# Shaping a minibinder against a putative aldolase

A tyrosine on one of the target's helices marked the middle of this site, with small alanine and glycine residues beside it and charged residues around the rim. The target was a putative 4-hydroxy-4-methyl-2-oxoglutarate aldolase from Hyphomicrobiales, possibly just one domain of it. Nothing here was measured: every structure was computed, and every binding outcome was inferred from those models.

Target sequence: MPVSIEVIEALRKIDTPTVCNALEFIDPTLRRTGFNRRPFVCPFPDSPPLVGFARTAEITCSTPTHAADQRAMRIGYYAYIEAGPRPSVAVIADRDIAEPGVGAFWGEVQTNVHKALGCDGVITDGSVRDLPMMAPGFFVLAGSVMPSHVHADIVAFDTPVTIMGLTIEPGDLIHADRHGMAIVPQAAAAEVPAAADLLARREKVLLDACRRPEFGTEIIRRAFEAMDDIH

Starting binder, 75 residues: MRPRAGYTDEEAEAAIERVMRAFAEALDIIRHADDPLVQRQLDRLFERLVERFSEYADDPELVAEMRAAWNARRR

Modelled complex:
């Protein structure tokens, strides 16, 4: 049951709000779950939608670290990123309690290293920096933009993480854009493009009606009836 | 080595090469890790790498060799 490249490519053509609508249409229990509960900053809002399998990690500025062991942790993390299924996205939880996001782990160096390892972007409740110098085409959702790395470093990876009120398991299929992120249940992924197309065709009825000079409540009611006939 | 269904030979070979490079790095770094938390993280990495390998190829003999090498280095 792997998600095919064709499905991934189709998902990349759909914005994240429409993916959320499609998921709710497919499974009504997803109305209130599977997406971020608090907002991200999106430094590059014109980025195309991101579709990728989650590679999870946790960072903090407060790690008591032996230098040799921290190097082993960091190299182990990069090995984890390199080996993961593609396409991938890094999903990084900031564990700094006292000063959340004070250390900007993500900047020019980290975005280029991750891109070179085959990772397409990062989604974090931590912070980012070096906006003009970030790797071209690398997708970014962050909790904030901050100037200093403050020795932020990897303290765990391949663990479930919770960011912006959403829990992500390693390997979850992620859809994201400037609005935020959603988990696409892999069993539902192949159904999303058709559901999104259906919903778009229904919405077009009302959107077209809005341009009519006589637009008003009666036309809205008739548009709803017409939308119900679209399959 | 036989690729699993759903991948071309070229796709499976490239993915296996990445997993095997990651495994070689993991073997090197586990020998030098003193912190038990780091050791446990690297054990988790190893199990993920075996899982990744098995997704691309059906080769239980090689998996057994990877485990033996890991267990030998883990001490």
């Amino acid at each position: 049951m792997p998600v095919s490249i064709e499905v991934i490519e189709a998902l990349r053509k759909i914005d994240t709000p429409t993916v959320c609508n499609a998921l709710e249409f497919i499974d009504p229990t997803l109305r209130r779950t599977g997406f971020n509960r608090r907002p991200f900053v999106c430094p590059f809002p014109d980025s195309p939608p991101l579709v990728g399998f989650a590679r999870t990690a946790e960072i903090t500025c407060s790690t008591p670290t032996h230098a040799a062991d921290q190097r082993a942790m960091r190299i182990g993390y990069y090995a984890y990123i390199e080996a993961g299924p593609r396409p991938s996205v890094a999903v990084i939880a900031d564990r700094d309690i006292a000063e959340p996001g004070v250390g900007a782990f993500w900047g020019e160096v980290q975005t280029n290293v991750h891109k070179a390892l085959g990772c397409d972007g990062v989604i974090t409740d931590g912070s980012v920096r070096d906006l003009p110098m970030m790797a071209p085409g690398f997708f970014v959702l962050a909790g904030s933009v901050m100037p200093s790395h403050v020795h932020a470093d990897i303290v765990a990876f391949d663990t479930p993480v919770t960011i912006m009120g959403l829990t992500i398991e390693p390997g979850d299929l992620i859809h994201a854009d400037r609005h935020g992120m959603a988990i696409v249940p892999q069993a539902a992924a192949a159904e999303v493009p058709a559901a999104a197309d259906l919903l778009a065709r229904r919405e077009k009825v009302l959107l077209d009606a809005c341009r009519r000079p006589e637009f008003g409540t009666e036309i809205i009611r008739r548009a709803f009836e017409a939308m119900d006939d679209i399959h | 080595m036989r690729p699993r269904a759903g991948y071309t030979d070229e796709e499976a070979e490239a993915a296996i090469e990445r997993v095997m490079r990651a495994f070689a790095e993991a073997l090197d770094i586990i020998r030098h890790a003193d912190d038990p938390l780091v050791q446990r993280q690297l054990d988790r990495l190893f199990e993920r790498l075996v899982e990744r390998f098995s997704e691309y190829a059906d080769d239980p003999e090689l998996v057994a060799e990877m485990r033996a090498a890991w267990n030998a280095r883990r001490r």

The binder met the site with two helices and the loop between them. Each variant was made from the parent sequence, meaning the best design up to that point, and compared with it.

## The first helix and its loop

With methionine in place of the binder's Ile29 and leucine in place of Asp34, predicted affinity fell sharply. Ile29 had packed against the target's Ala72 and Ile75, while Asp34 had made a backbone hydrogen bond with the target's Asp69. The variant could not be placed reliably, and either edit might have been responsible.

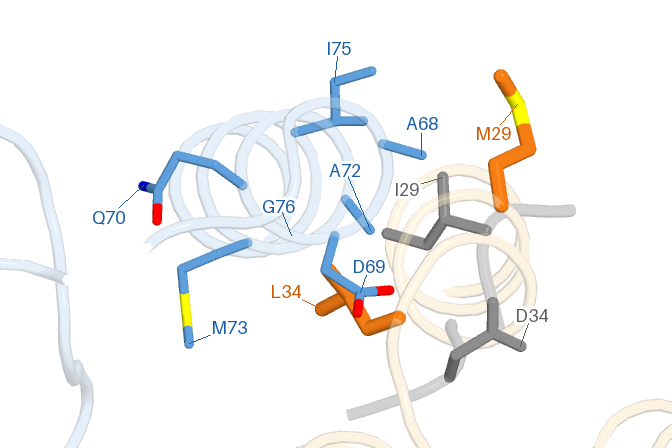
Methionine at 29 and leucine at 34, laid onto the parent's pose near target Asp69, Ala72 and Ile75, with old side chains gray, new ones orange and target residues blue. Only one of the repeated predictions is pictured each time, with dashes for its possible hydrogen bonds; a bond that most other predictions lack is treated as absent in the text.

Proline in place of the binder's Arg18, with leucine in place of Ala22, also brought a large fall in predicted affinity. Leu22 reached beyond the target's Ala79 to Glu82 and Ala83, but position 18 lost touch with target Arg86, and the binder's Arg44 lost its salt bridge and hydrogen bond to target Asp158. Proline may have distorted the helix, outweighing any added packing.

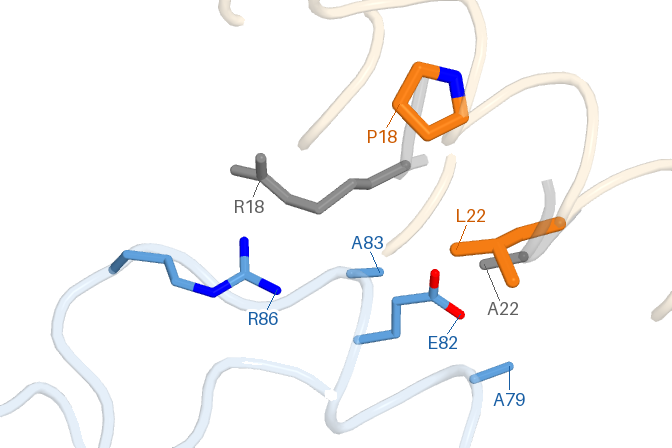
Proline at 18 and leucine at 22, with target Ala79, Glu82, Ala83 and Arg86.

## The second helix and the flanking contacts

Tryptophan in place of the binder's Arg52 raised predicted affinity. The arginine had rested on the target's Pro85, close to the like charge of target Arg55. Tryptophan kept the proline contact and also packed against Arg55, Tyr80, Ala83 and Gly84. Its broad, neutral ring probably filled this patch while removing a repulsion. This variant became the parent sequence.

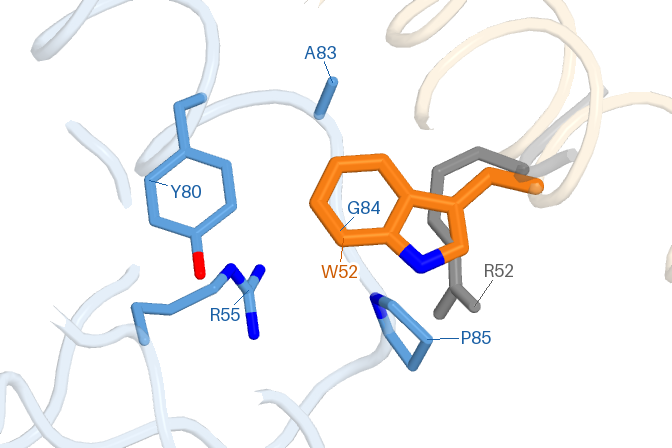
Tryptophan at 52, with target Arg55, Tyr80, Ala83, Gly84 and Pro85.

Glutamate in place of the binder's Gln41 and phenylalanine in place of Leu45 sent predicted affinity steeply down, leaving no dependable pose. Gln41 had touched the target's Met73, Ala156 and Phe157, hydrogen bonding to the Phe157 backbone. Leu45 had sat against target Gly76, Tyr80 and Phe157. Burying a charge or crowding in a ring could each have been costly.

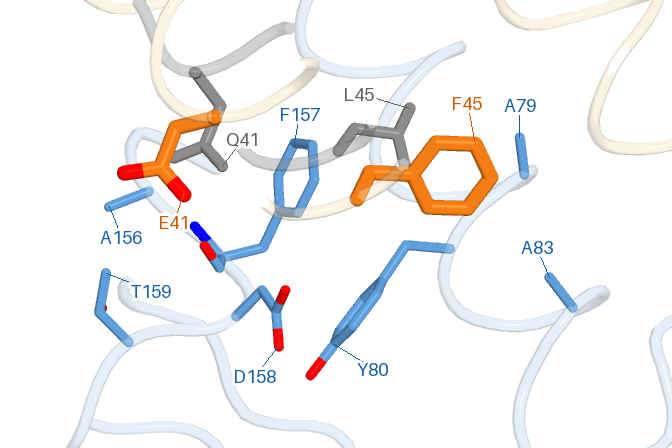
Glutamate at 41 and phenylalanine at 45, with target Tyr80, Ala156 and Phe157.

When the binder took tryptophan in place of Val19 and histidine in place of Ala33, predicted affinity fell a long way. The original residues had only grazed the target's Ala83 and Asp69, respectively, and neither replacement found a lasting contact. The binder shifted, and its Asp34 and Asp35 lost their backbone hydrogen bonds with target Asp69.

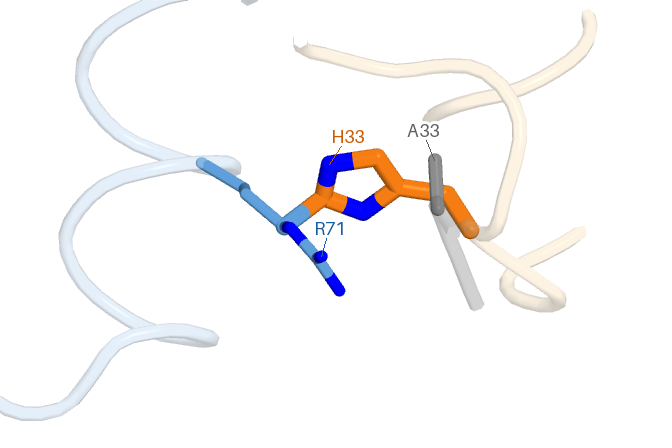
Histidine at 33 and target Arg71, with the parent laid onto the variant's pose.

Serine in place of the binder's Arg48 was enough for a large fall in predicted affinity, with the binding position left uncertain. Arg48 had packed against the target's Asp158 and formed a salt bridge with it. Short, uncharged serine presumably could do neither.

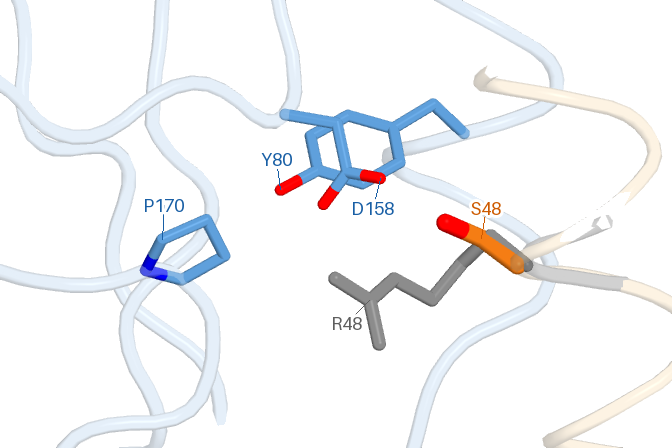
Serine at 48, laid onto the parent's pose near target Tyr80 and Asp158.

Valine in place of the binder's Ile29 and tyrosine in place of Trp52 left predicted affinity about level. Valine still met the target's Ala72 and Ile75. Tyrosine kept target Ala83, Gly84 and Pro85 but gave up Arg55 and Tyr80. Meanwhile, binder Arg48 gained packing on Tyr80, perhaps compensating, and binder Glu25 left Ile75. The parent sequence was kept.

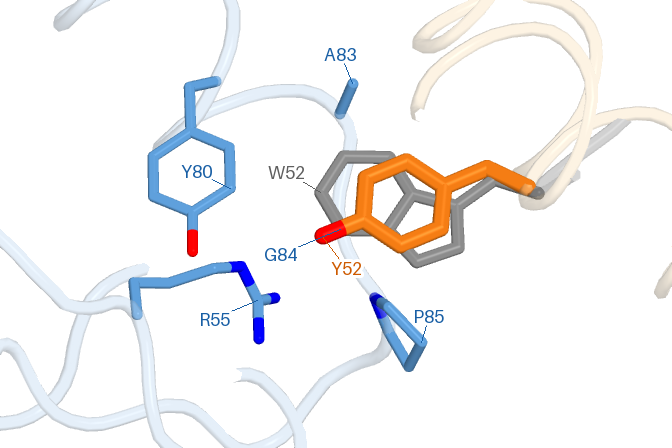
Tyrosine at 52, with target Arg55, Tyr80, Ala83, Gly84 and Pro85.

Predicted affinity with phenylalanine in place of the binder's Leu49 and arginine in place of its Glu55 fell heavily, and no convincing complex emerged. The old residues had merely brushed the target's Ala83 and Pro85, respectively, so their contacts did not explain the loss.

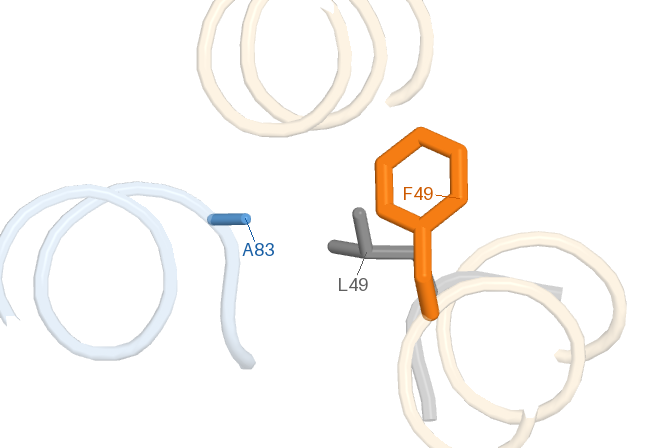
Phenylalanine at 49, laid onto the parent's pose near target Ala83.

Phenylalanine in place of the binder's Leu45, now paired with histidine in place of Arg48, greatly lowered predicted affinity. The pose was again unreliable. Histidine is shorter than arginine and mostly neutral, so it was a poor candidate for the salt bridge to target Asp158. That alone might have accounted for the fall, whatever phenylalanine did beside target Tyr80.

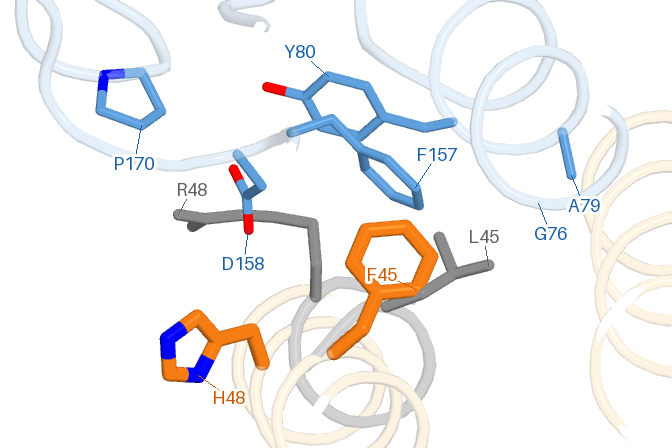
Phenylalanine at 45 and histidine at 48, laid onto the parent's pose near target Tyr80, Phe157 and Asp158.

With only methionine in place of the binder's Gln41, predicted affinity fell steeply and the model could not settle on a pose. Methionine is similar in length but lacks the amide that can donate a hydrogen bond to the target's Phe157 backbone. The earlier glutamate also lacked that donor, suggesting that this position needed more than packing.

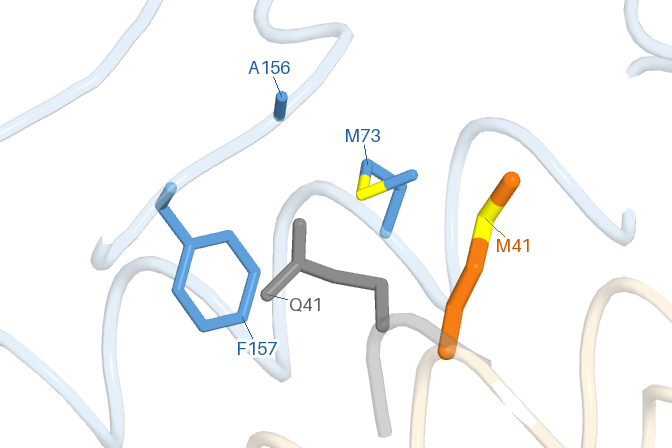
Methionine at 41, laid onto the parent's pose near target Met73, Ala156 and Phe157.

Isoleucine in place of the binder's Ala33 and tyrosine in place of Arg44 produced another large fall in predicted affinity, without a trustworthy pose. Ala33 had lain at the edge of target Asp69, while Arg44 had packed on target Asp158 and hydrogen bonded to its backbone. Losing that bond or crowding the binder's loop were both plausible causes.

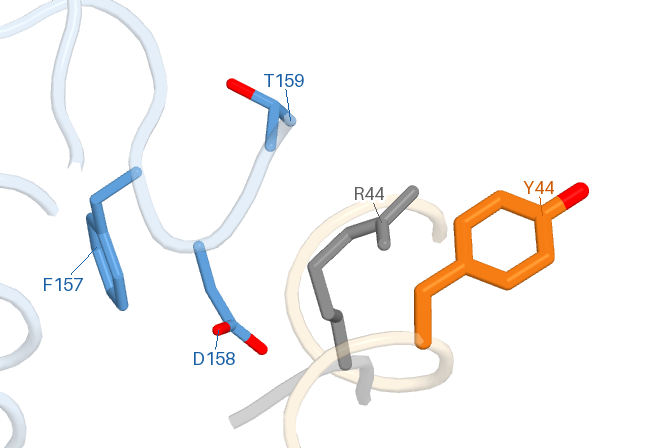
Tyrosine at 44, laid onto the parent's pose near target Phe157, Asp158 and Thr159.

## The rim and the core beside it

Isoleucine in place of the binder's Arg21 made predicted affinity fall sharply. Arg21, on the first helix, had formed a salt bridge with the target's Glu82, which a hydrocarbon side chain cannot do. The placement became uncertain, suggesting that this charge pair helped to position the helix.

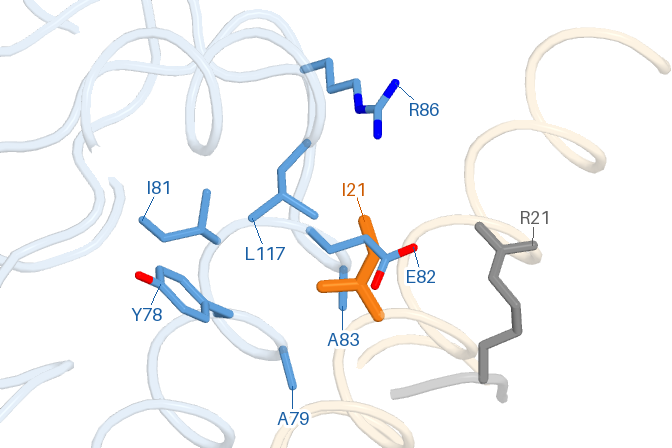
Isoleucine at 21, laid onto the parent's pose near target Ala79, Glu82 and Arg86.

For leucine in place of the binder's Arg18 and methionine in place of Leu45, predicted affinity fell far below the parent's, and no clear pose remained. Arg18 had packed on the target's Arg86 despite their like charges. Any relief from removing that repulsion was apparently outweighed, perhaps by lost packing there or by methionine fitting less well against target Gly76, Tyr80 and Phe157.

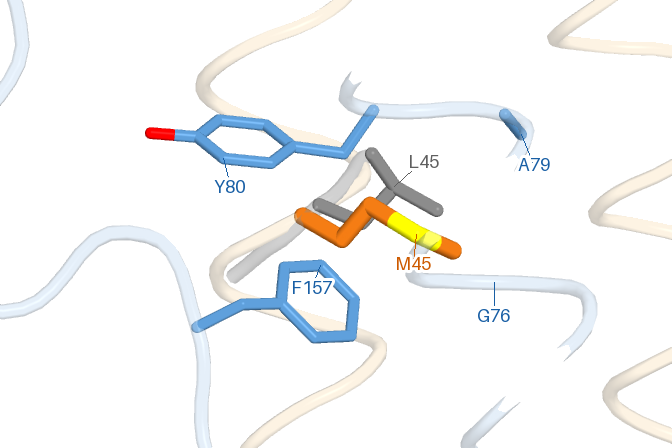
Methionine at 45, laid onto the parent's pose near target Gly76, Tyr80 and Phe157.

Alanine in place of the binder's Glu25 and glutamate in place of Asp34 made predicted affinity rise. Alanine only skimmed the target's Ile75, where Glu25 had packed. Glu34 kept the backbone hydrogen bond with target Asp69, but its charge no longer lay close to that aspartate. Reduced repulsion may have helped, as may alanine's preference for helices. Both edits entered the parent sequence.

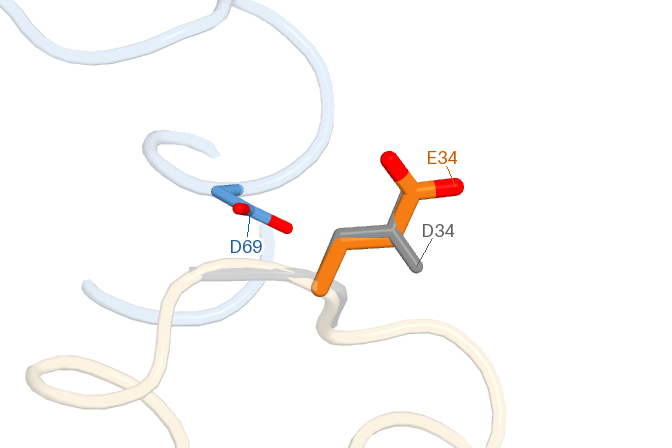
Glutamate at 34, with target Asp69.

Putting aspartate back in place of the binder's Glu34, with glutamate in place of Leu42, caused a large fall in predicted affinity and left the pose in doubt. Leu42 had lightly touched the target's Ala72 and Gly76, neither of which offers a partner for a charge. Since earlier parents had docked with Asp34, Glu42 was the likelier cause.

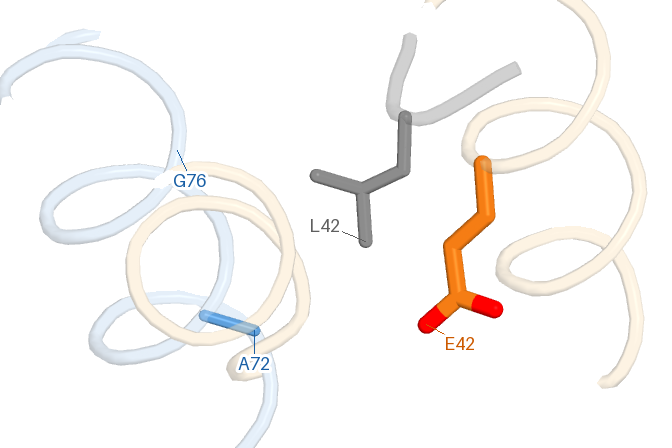
Glutamate at 42, laid onto the parent's pose near target Ala72 and Gly76.

## The binder's N-terminal loop and the Pro85 patch

Proline in place of the binder's Ala5 left predicted affinity essentially unchanged. Neither residue made sustained contact with the target from this loop, and the edit was not carried forward.

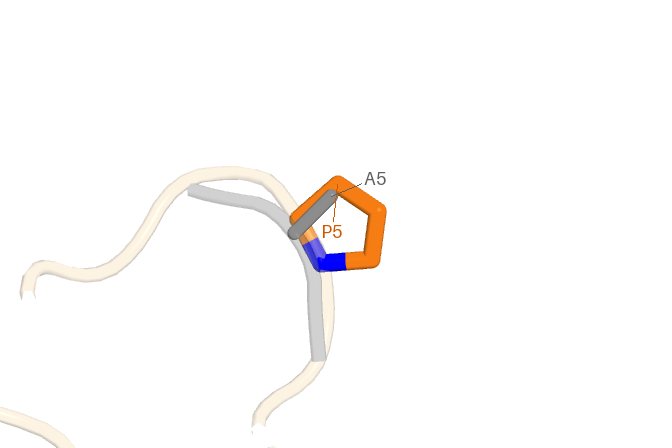
Proline at 5, with no target residue close enough to be drawn.

Methionine in place of the binder's Trp52 and aspartate in place of Tyr56 drove predicted affinity far down. Methionine held on to the target's Ala83 and Gly84 but lost Arg55, Tyr80 and Pro85. Position 56 lost its faint contact with Pro85, and the pose moved. Removing both rings probably left this patch poorly covered.

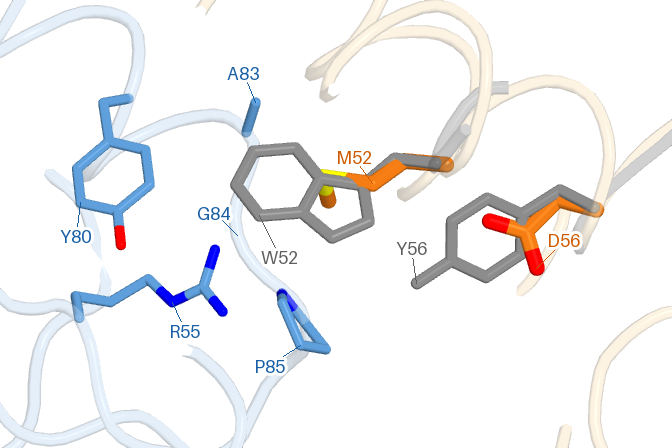
Methionine at 52 and aspartate at 56, with target Arg55, Tyr80, Ala83, Gly84 and Pro85.

## What this target wants from a binder

The best design carried Ala25, Glu34 and Trp52. Its modelled interface was confident, and its predicted affinity had risen far above that of the start.

Final sequence: MRPRAGYTDEEAEAAIERVMRAFAAALDIIRHAEDPLVQRQLDRLFERLVEWFSEYADDPELVAEMRAAWNARRR

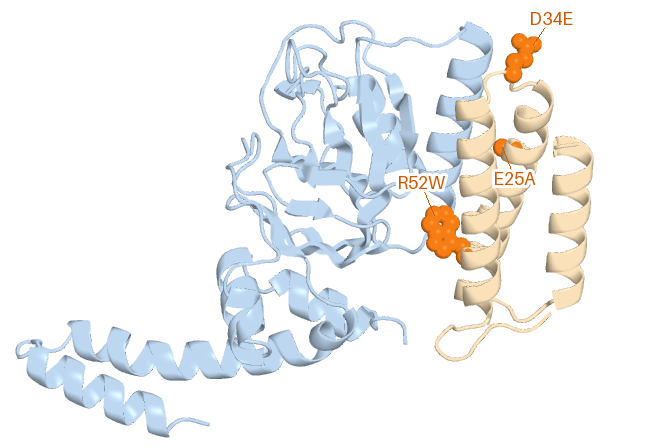
The whole final complex, with the target pale blue, the binder pale orange and side chains that differ from the start as orange spheres.

The predictions favored a broad aromatic side chain at binder position 52, covering the target's Tyr80, Ala83, Gly84 and Pro85. Tryptophan was the clearest choice, though tyrosine held level alongside Val29. They also favored glutamine at 41 for the target's Phe157 backbone, and arginines at 21 and 48 for target Glu82 and Asp158. Single edits supported each of these positions.

Paired edits gave less certain guidance. The models favored keeping the binder's Leu45 against target Tyr80, Arg44 at target Asp158, and a branched hydrophobic residue at 29 against target Ala72 and Ile75. Ala25 with Glu34 was preferred, preserving the loop's backbone hydrogen bonds with target Asp69. The predictions argued against replacing the salt-bridging arginines and, more tentatively, against proline within the first helix, a charge at 42, or extra bulk at lightly touching binder positions such as 19, 33 and 49.